Biochemist: A histidine sits in a loop of the site on our target, a DUF3781 domain-containing protein from Streptococcus. The binder is an antibody Fv, numbered sequentially along each chain.

Target: MKEILLASLDKFHTTDLGKVRLQKNLLLREENPVLWAKGFIQRSETKISHKEKNFYVSDNYIVLAINTSSYTIITGHKE

Starting design: VH: QVQLVQSGAEVKKPGASVKVSCKAFGYTFTNLVMHWVRQAPGQGLEWVGWIILDTGKTNYAQKFQGRVTMTRDTSISTAYMELSRLRSDDTAVYYCARYHFEELDGVIWGQGTMVTVSS VL: DIQMTQSPSSVSASVGDRVTIACRASESISNDLNWYQQRPGKAPQLLIYAASNLASGVPSRFSGSGSGTDFTLTINSLQPEDFATYYCQQLKSLSPTFGGGTKLEIK

Here is the predicted structure of the unmutated complex.
């Protein structure tokens, strides 16, 4: 599962509105939320699950949702 | 089932304002964006603006900047679009369309509200 | 703003035909593109999201393709209910603009 996401890192993107939402929900200071998300996926402690149309990448504190067919980073939130 | 029900048709004179409502049934305002889209008779779809329903943040198309205001009342699950200083070329059907941040296929349209501007 | 150009503006076709409708963006929008179907007198309905994914309940004779600036909607084996106007919309920018539409008429 994680190997599929790691092999597709260059396909990940989000919309301009998606960037605004990610920054707000995750309280990001980084200029580029997509680069942050790629780093989050690559962390050894993150776990991947697949549910309906989305991959969910999580650790104990954060959940990131990614559309499985479009590689769109769609939302994130803190637990 | 999610449904958007818009207010009834309006007839206005040039220079007046109109406020169209869009009431949501079957869900809360979390993770949603309400778009407003208009369609003049025989013409295509034209994006007017959006409002993020949980924060109230808005963005408007440049041609409507200064004439349109989008608001919402979360207590009654209703979004509003007000267009001021009406002119005859504002005659159109005005749609609300709900988009979902997490569900990319979660686009639902209201039935449309006809606004006619004539002297 | 990102300009979306649809072609053709109208097309005449017969039941059973294959029709292809094009949508071009003035700058790259990745795959952040929706297609809508609007039947006469009705509100638009989502047909395809993220360039190539069918919305729930949409028949498999519809397909979408493309990424970047050039996108197509294909309808295989047209049915009577497919005679409608089709719109693309980019969702990449904060101002998600529509194409001008393509009216599909019965021949």
């Amino acid at each position: 599962m994680k190997e599929i996401l790691l092999a597709s890192l260059d396909k990940f993107h989000t919309t301009d509105l998606g960037k605004v939402r990610l920054q707000k929900n995750l309280l990001l200071r980084e200029e580029n939320p997509v680069l942050w998300a790629k780093g989050f996926i690559q962390r050894s402690e993150t776990k991947i699950s697949h549910k309906e149309k989305n991959f969910y990448v999580s650790d104990n504190y954060i959940v990131l949702a990614i559309n499985t067919s479009s590689y769109t980073i769609i939302t994130g939130h803190k637990e | 089932q999610v449904q958007l029900v818009q207010s009834g048709a309006e007839v206005k004179k040039p220079g007046a304002s109109v406020k169209v409502s869009c009431k949501a049934f079957g869900y809360t305002f979390t993770n949603l964006v309400m778009h407003w889209v208009r369609q003049a008779p025989g013409q295509g779809l034209e994006w007017v603006g959006w409002i993020i329903l949980d924060t109230g943040k808005t963005n408007y198309a440049q041609k409507f900047q200064g004439r349109v205001t989008m608001t919402r009342d979360t207590s009654i699950s209703t979004a509003y679009m007000e267009l001021s200083r009406l002119r005859s070329d504002d005659t159109a059907v005005y749609y609300c369309a709900r988009y979902h941040f997490e569900e990319l296929d979660g686009v639902i349209w209201g039935q449309g509200t006809m606004v006619t501007v004539s002297s | 703003d990102i300009q979306m150009t649809q072609s053709p503006s109208s097309v005449s076709a017969s039941v059973g035909d294959r029709v292809t409708i094009a949508c071009r963006a003035s700058e790259s929008i990745s795959n952040d593109l929706n297609w809508y179907q609007q039947r006469p007198g009705k509100a638009p309905q989502l047909l395809i999201y993220a360039a190539s994914n069918l919305a729930s309940g949409v028949p498999s004779r519809f397909s979408g393709s493309g990424s970047g600036t050039d996108f197509t909607l294909t309808i295989n084996s047209l049915q009577p209910e497919d005679f409608a106007t089709y719109y693309c919309q980019q969702l990449k920018s904060l101002s998600p603009t529509f194409g001008g539409g393509t009216k599909l008429e019965i021949k």

How do they meet?

Structural biologist: Every structure and outcome here reflects a computed view of the interface, with nothing measured at the bench. I mark antibody residues VH or VL; the rest are the target's. That histidine, His13, hydrogen-bonds to VL Asn31 and VL Asp32. On a nearby helix, Leu17 lies against VH Trp50, VH Phe101 and VL Leu94, while Arg21 pairs with VH Asp54. The third VH loop also reaches Lys53, Tyr56 and Ile74.

Biochemist: What does VL Asp32Glu do?

Structural biologist: The predicted effect is negative. Aspartate bonds to His13 and rests against Thr15. Glutamate keeps both contacts and adds a hydrogen bond to Thr72, so the contacts alone do not explain the setback.

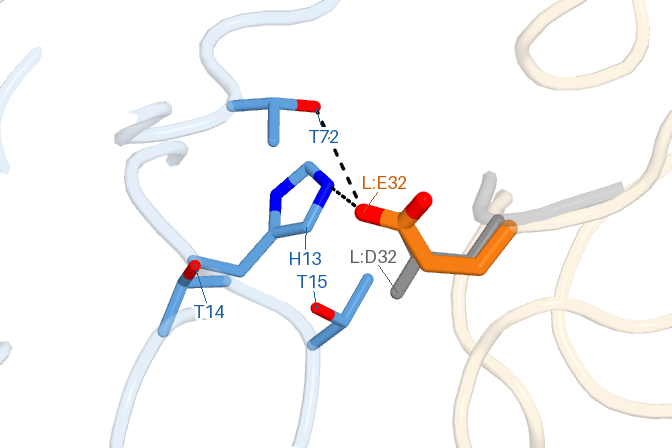
VL Asp32Glu near His13, Thr15 and Thr72, with the old side chain gray, the new one orange and target residues blue. These views use one predicted model apiece and draw its polar contacts as dashes; the discussion ignores those that don't recur across predictions.

Biochemist: And VH Thr55Ile/VL Asp32His?

Structural biologist: The modelled interface is essentially unchanged in quality. Isoleucine leans on Lys24, which threonine only grazes. Histidine keeps the His13 bond and adds packing against His13 and Thr14, while VH Asp105 stops packing against Lys53. The starting sequence remains the working design.

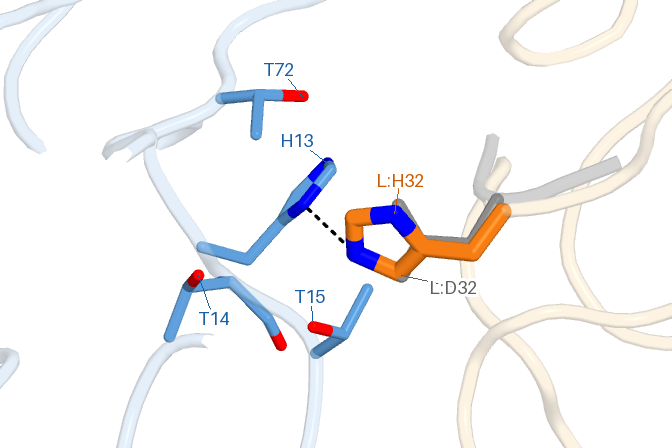
VL Asp32His beside His13, Thr14 and Thr15.

Biochemist: What about VL Ser93Arg?

Structural biologist: It is favored by the calculation. Serine hardly reaches Asp16, whereas the long, positive arginine forms a salt bridge with it. VL Lys92 gives up its own bridge to Asp16 and bonds to the Thr14 backbone. This rearrangement probably outweighs the lost packing of VH Glu102 against Ile74. The mutant becomes the working design.

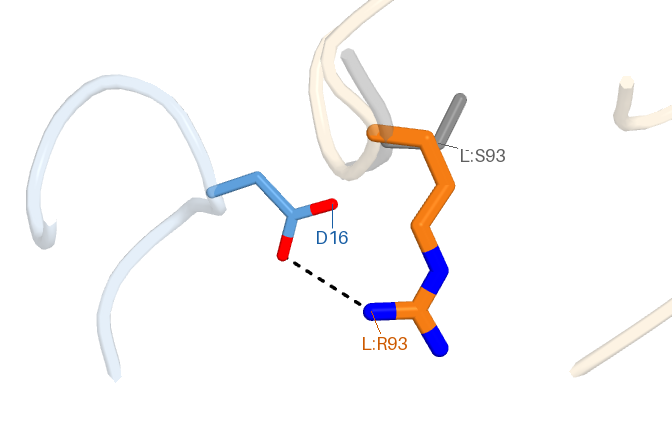
VL Ser93Arg beside Asp16.

Biochemist: How does VH Leu104Gln/VL Ser56Asp fare?

Structural biologist: The modelled interface improves. Leucine simply rests against Asn67; glutamine's amide hydrogen-bonds to Asn67, Ser70 and Thr72, and the side chain packs against Thr72 and Ile74. That seems a better match for this largely polar patch. VL Asp56 forms a salt bridge with Lys53 where serine has no lasting contact, though VL Asn53 loses its bond to Ser69. Either substitution could be responsible, and both carry forward.

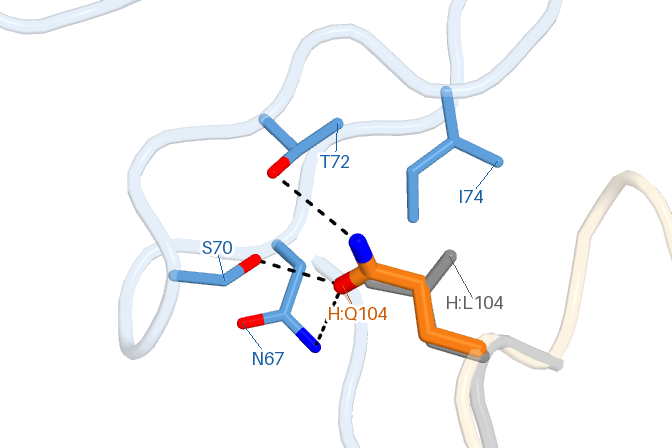
VH Leu104Gln among Asn67, Ser70, Thr72 and Ile74.

Biochemist: What happens with VH Glu102Asp/VL Asp32His?

Structural biologist: The predicted effect is strongly negative. VH Glu102 bonds to Tyr56, makes a backbone hydrogen bond with Asn54, and lies against Tyr56, Ala65 and Thr75. The shorter aspartate trades all that for packing on Ile74. Histidine still bonds to His13, but VL Asn31 no longer does, and VH Gln104 loses its Asn67 bond. Neither substitution is kept.

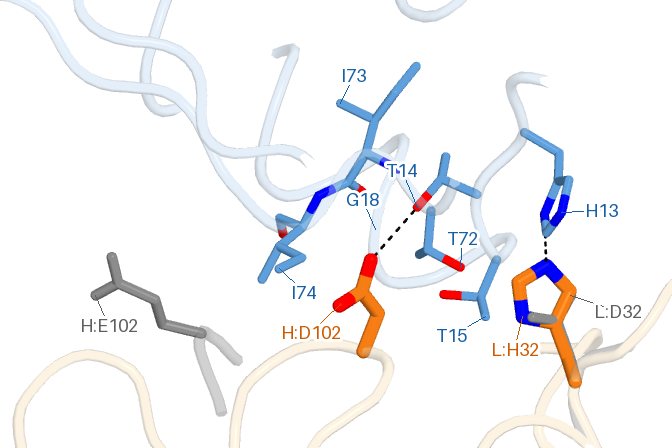
VH Glu102Asp/VL Asp32His near His13, Thr15 and Ile74, with the old binder laid onto the new pose.

Biochemist: And VH Ile52Met/Glu102Asp?

Structural biologist: This pair is disfavored by the calculation. Methionine settles against Leu17 and Val20, on a helix that isoleucine only brushes. Aspartate retains the backbone bond with Asn54 but again loses Tyr56, Ala65 and Thr75. I suspect its shorter reach, although no mutant tests it alone.

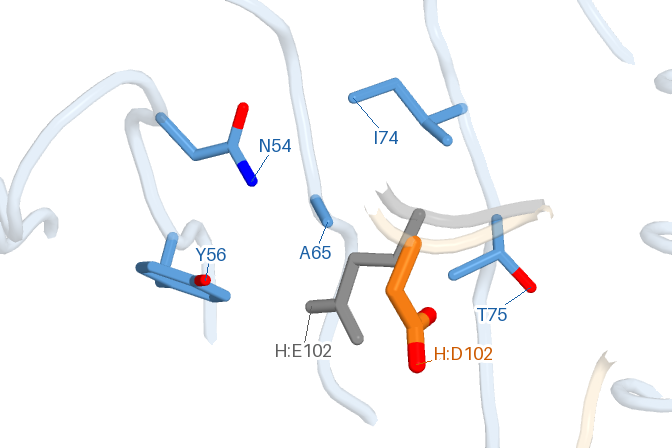
VH Glu102Asp near Asn54, Tyr56, Ala65 and Thr75.

Biochemist: What comes of VL Asp32Phe/Arg93Ser?

Structural biologist: The modelled interface deteriorates sharply. Phenylalanine packs against His13, Thr14, Thr15 and Thr72, but its ring cannot replace aspartate's hydrogen bond. Serine gives up arginine's bridge to Asp16, which VL Lys92 resumes while sitting near the like-charged Lys19. Both substitutions may contribute.

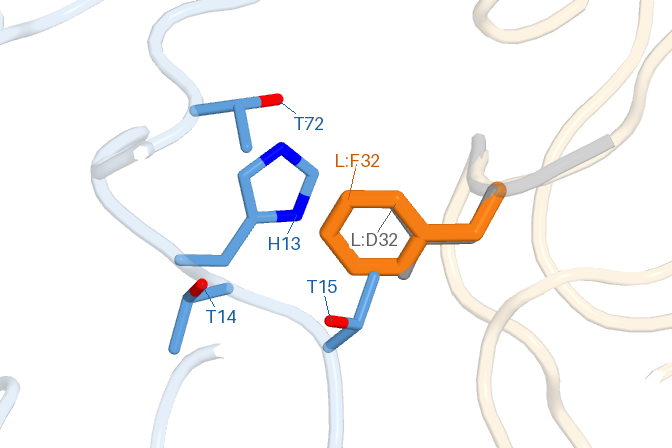
VL Asp32Phe beside His13, Thr14, Thr15 and Thr72.

Biochemist: What about VH Gln104Leu/VL Arg93Ser?

Structural biologist: The predicted effect is negative. Leucine touches Asn67 and Thr72 without glutamine's hydrogen bonds, serine scarcely meets Asp16, and the bond from VH Glu102 to Tyr56 disappears. Both substitutions restore starting residues, so the result fits the earlier gains.

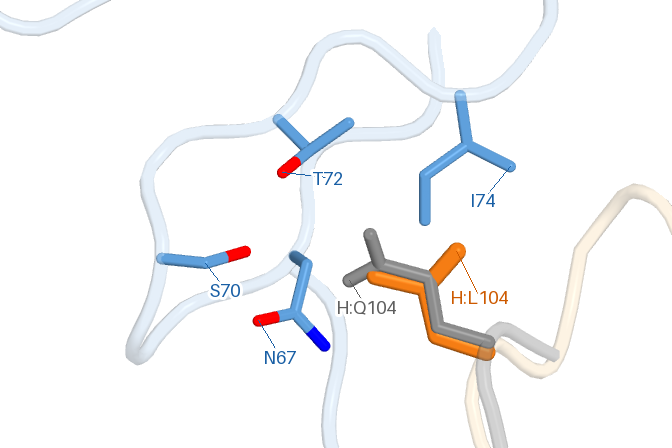
VH Gln104Leu among Asn67, Ser70, Thr72 and Ile74.

Biochemist: And VH Phe101Trp/VL Leu91Val?

Structural biologist: The calculation disfavors it. Tryptophan covers Leu17 and Arg21 as phenylalanine does, and valine, like leucine, only skims Thr15. Meanwhile VH Glu102 loses its Tyr56 bond and Ala65 contact, perhaps because the larger ring next door shifts the loop.

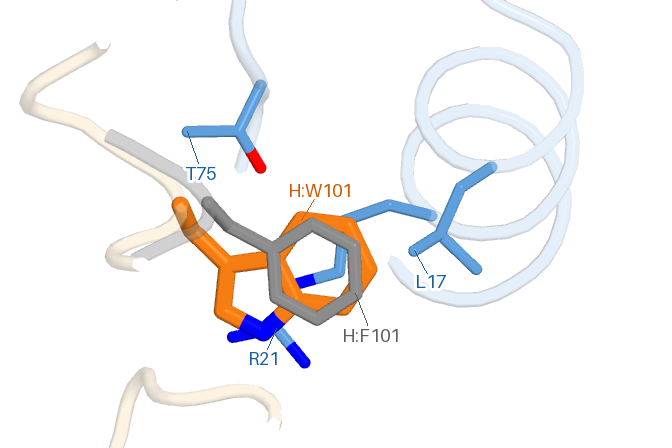
VH Phe101Trp near Leu17, Arg21 and Thr75.

Biochemist: How does VH Asp54Ala/VL Tyr49Glu come out?

Structural biologist: It is strongly disfavored. The new framework glutamate forms a salt bridge with Lys53, which tyrosine hardly contacts. Alanine, however, removes the bridge to Arg21, and the bonds from VH Asn31 to Arg21 and VH Glu102 to Tyr56 also go. Lys53 already pairs with VH Asp105 and VL Asp56, so another acid may add little.

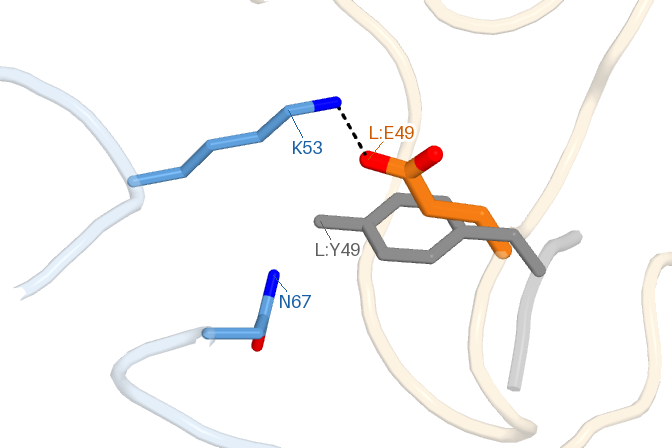
VL Tyr49Glu beside Lys53 and Asn67.

Biochemist: What does VL Asp32Tyr/Arg93Ser give?

Structural biologist: A large negative predicted effect. The antibody cannot be placed reliably, so there are no new contacts to read. Tyrosine may be too bulky for aspartate's place beside His13 and Thr15, and the arginine that pairs with Asp16 is gone too.

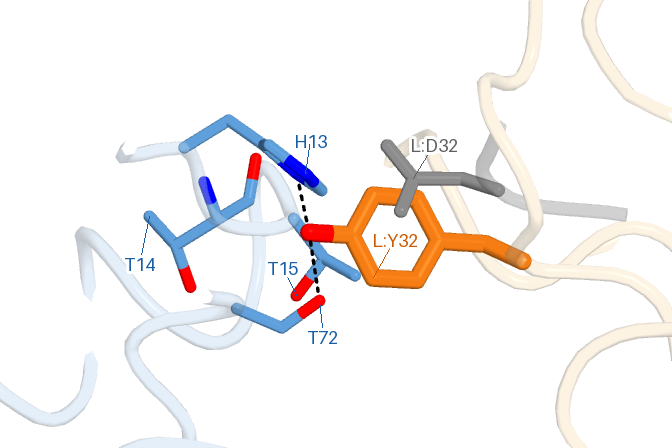
VL Asp32Tyr with His13, Thr14, Thr15 and Thr72.

Biochemist: And VH Asp105Ser/VL Asp32Glu?

Structural biologist: The modelled interface deteriorates greatly, again with no dependable placement. The mutant removes an acid that pairs with Lys53 and repeats a substitution beside His13 that is disfavored alone. I cannot apportion the damage, and the working design stays.

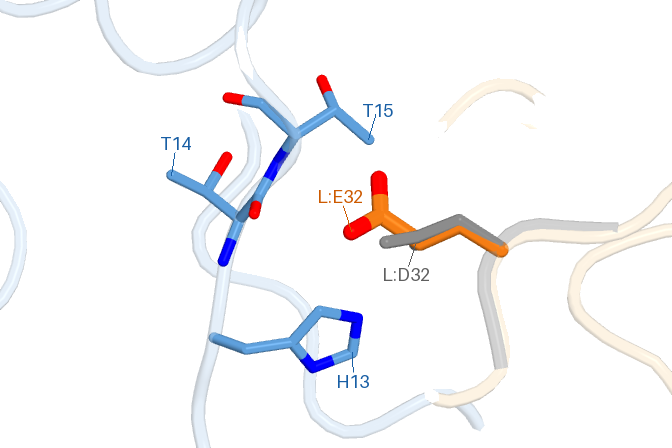
VL Asp32Glu near His13, Thr14 and Thr15, with the mutant laid onto the earlier design's pose.

Biochemist: What about VH Leu32Asp/Ile52Met?

Structural biologist: The predicted effect is positive. Methionine turns isoleucine's glancing contact with Leu17 into real packing, while neither residue at VH 32 steadily touches the target. VH Phe101 leaves Leu17 and gains a backbone hydrogen bond with Arg21, which loses its links to VH Asn31 and VH Asp54. These mixed changes do not clearly explain the gain or single out either substitution. Both join the working design.

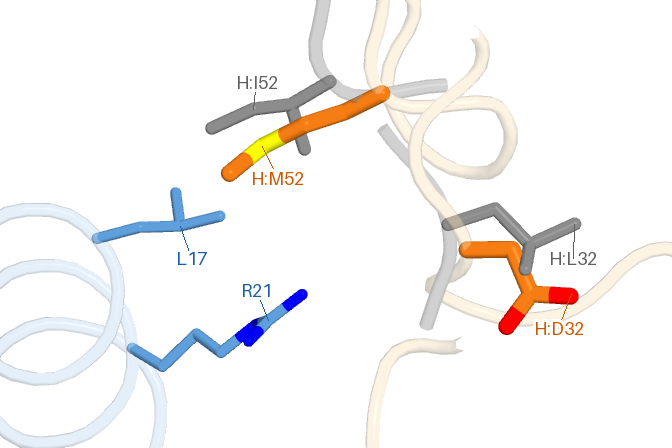
VH Leu32Asp/Ile52Met with Leu17 and Arg21.

Biochemist: How does VL Asn31Asp fare?

Structural biologist: The calculation strongly disfavors it. Asparagine bonds to His13 and the Ser70 backbone; aspartate keeps only His13, and VL Ala50 also loses contact with Ser70. The amide can donate a hydrogen bond where the carboxylate cannot, which is probably what that backbone needs.

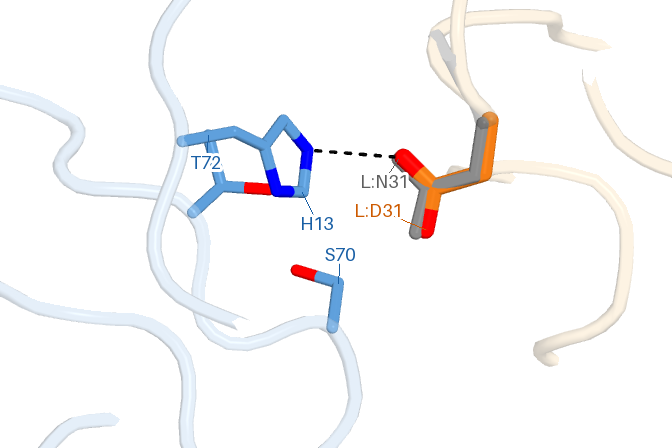
VL Asn31Asp near His13, Ser70 and Thr72.

Biochemist: And VH Gln104Thr?

Structural biologist: The modelled interface deteriorates markedly. Threonine loses glutamine's bonds to Ser70 and Thr72 and only brushes Asn67 and Ile74. In the same loop, VH Phe101 loses its Arg21 bond and VH Glu102 lets go of Tyr56. Polarity without reach appears insufficient.

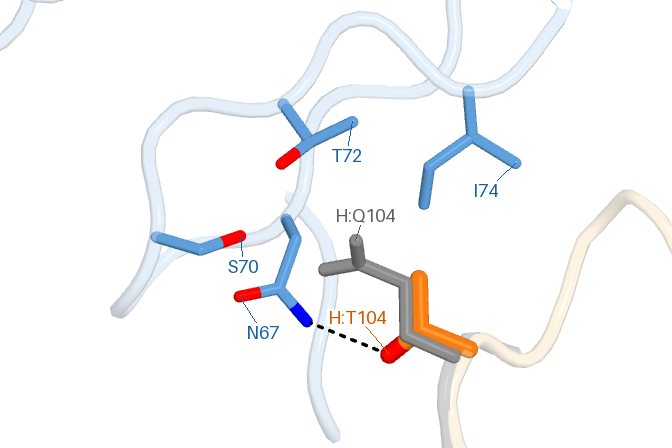
VH Gln104Thr among Asn67, Ser70, Thr72 and Ile74.

Biochemist: Which design is best overall?

Structural biologist: The one carrying VH Leu32Asp/Ile52Met/Leu104Gln and VL Ser56Asp/Ser93Arg. It is strongly favored over the start, and its interface is predicted with confidence.

Its sequence: VH: QVQLVQSGAEVKKPGASVKVSCKAFGYTFTNDVMHWVRQAPGQGLEWVGWIMLDTGKTNYAQKFQGRVTMTRDTSISTAYMELSRLRSDDTAVYYCARYHFEEQDGVIWGQGTMVTVSS VL: DIQMTQSPSSVSASVGDRVTIACRASESISNDLNWYQQRPGKAPQLLIYAASNLADGVPSRFSGSGSGTDFTLTINSLQPEDFATYYCQQLKRLSPTFGGGTKLEIK

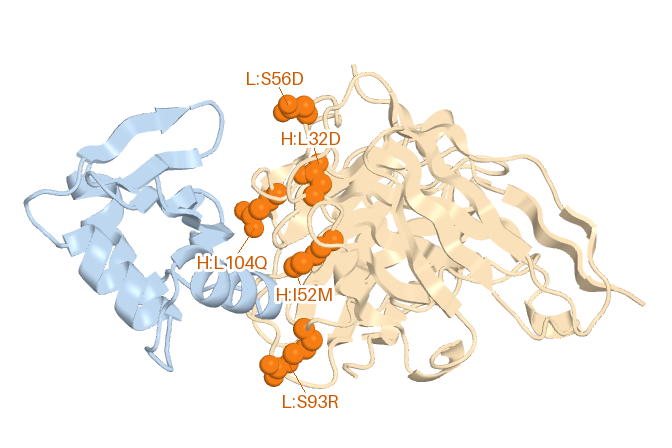
The whole final complex, target pale blue and binder pale orange, with side chains that differ from the start as orange spheres.

Biochemist: So what does this target want from a binder?

Structural biologist: The predictions favor polar side chains of suitable length: glutamate at VH 102 for Tyr56, glutamine at VH 104 for Ser70 and Thr72, and asparagine at VL 31 with aspartate at VL 32 around His13. They favor complementary charges, with VL Arg93 facing Asp16, and VH Asp105 and VL Asp56 facing Lys53. In the best design, Leu17 gets hydrophobic cover from VH Trp50, VH Met52 and VL Leu94.

They argue against an acid at VL 31, glutamate at VL 32 and shortening VH 104. On evidence from paired substitutions only, they also discourage shortening VH 102 or placing phenylalanine or tyrosine at VL 32, where histidine remains ambiguous.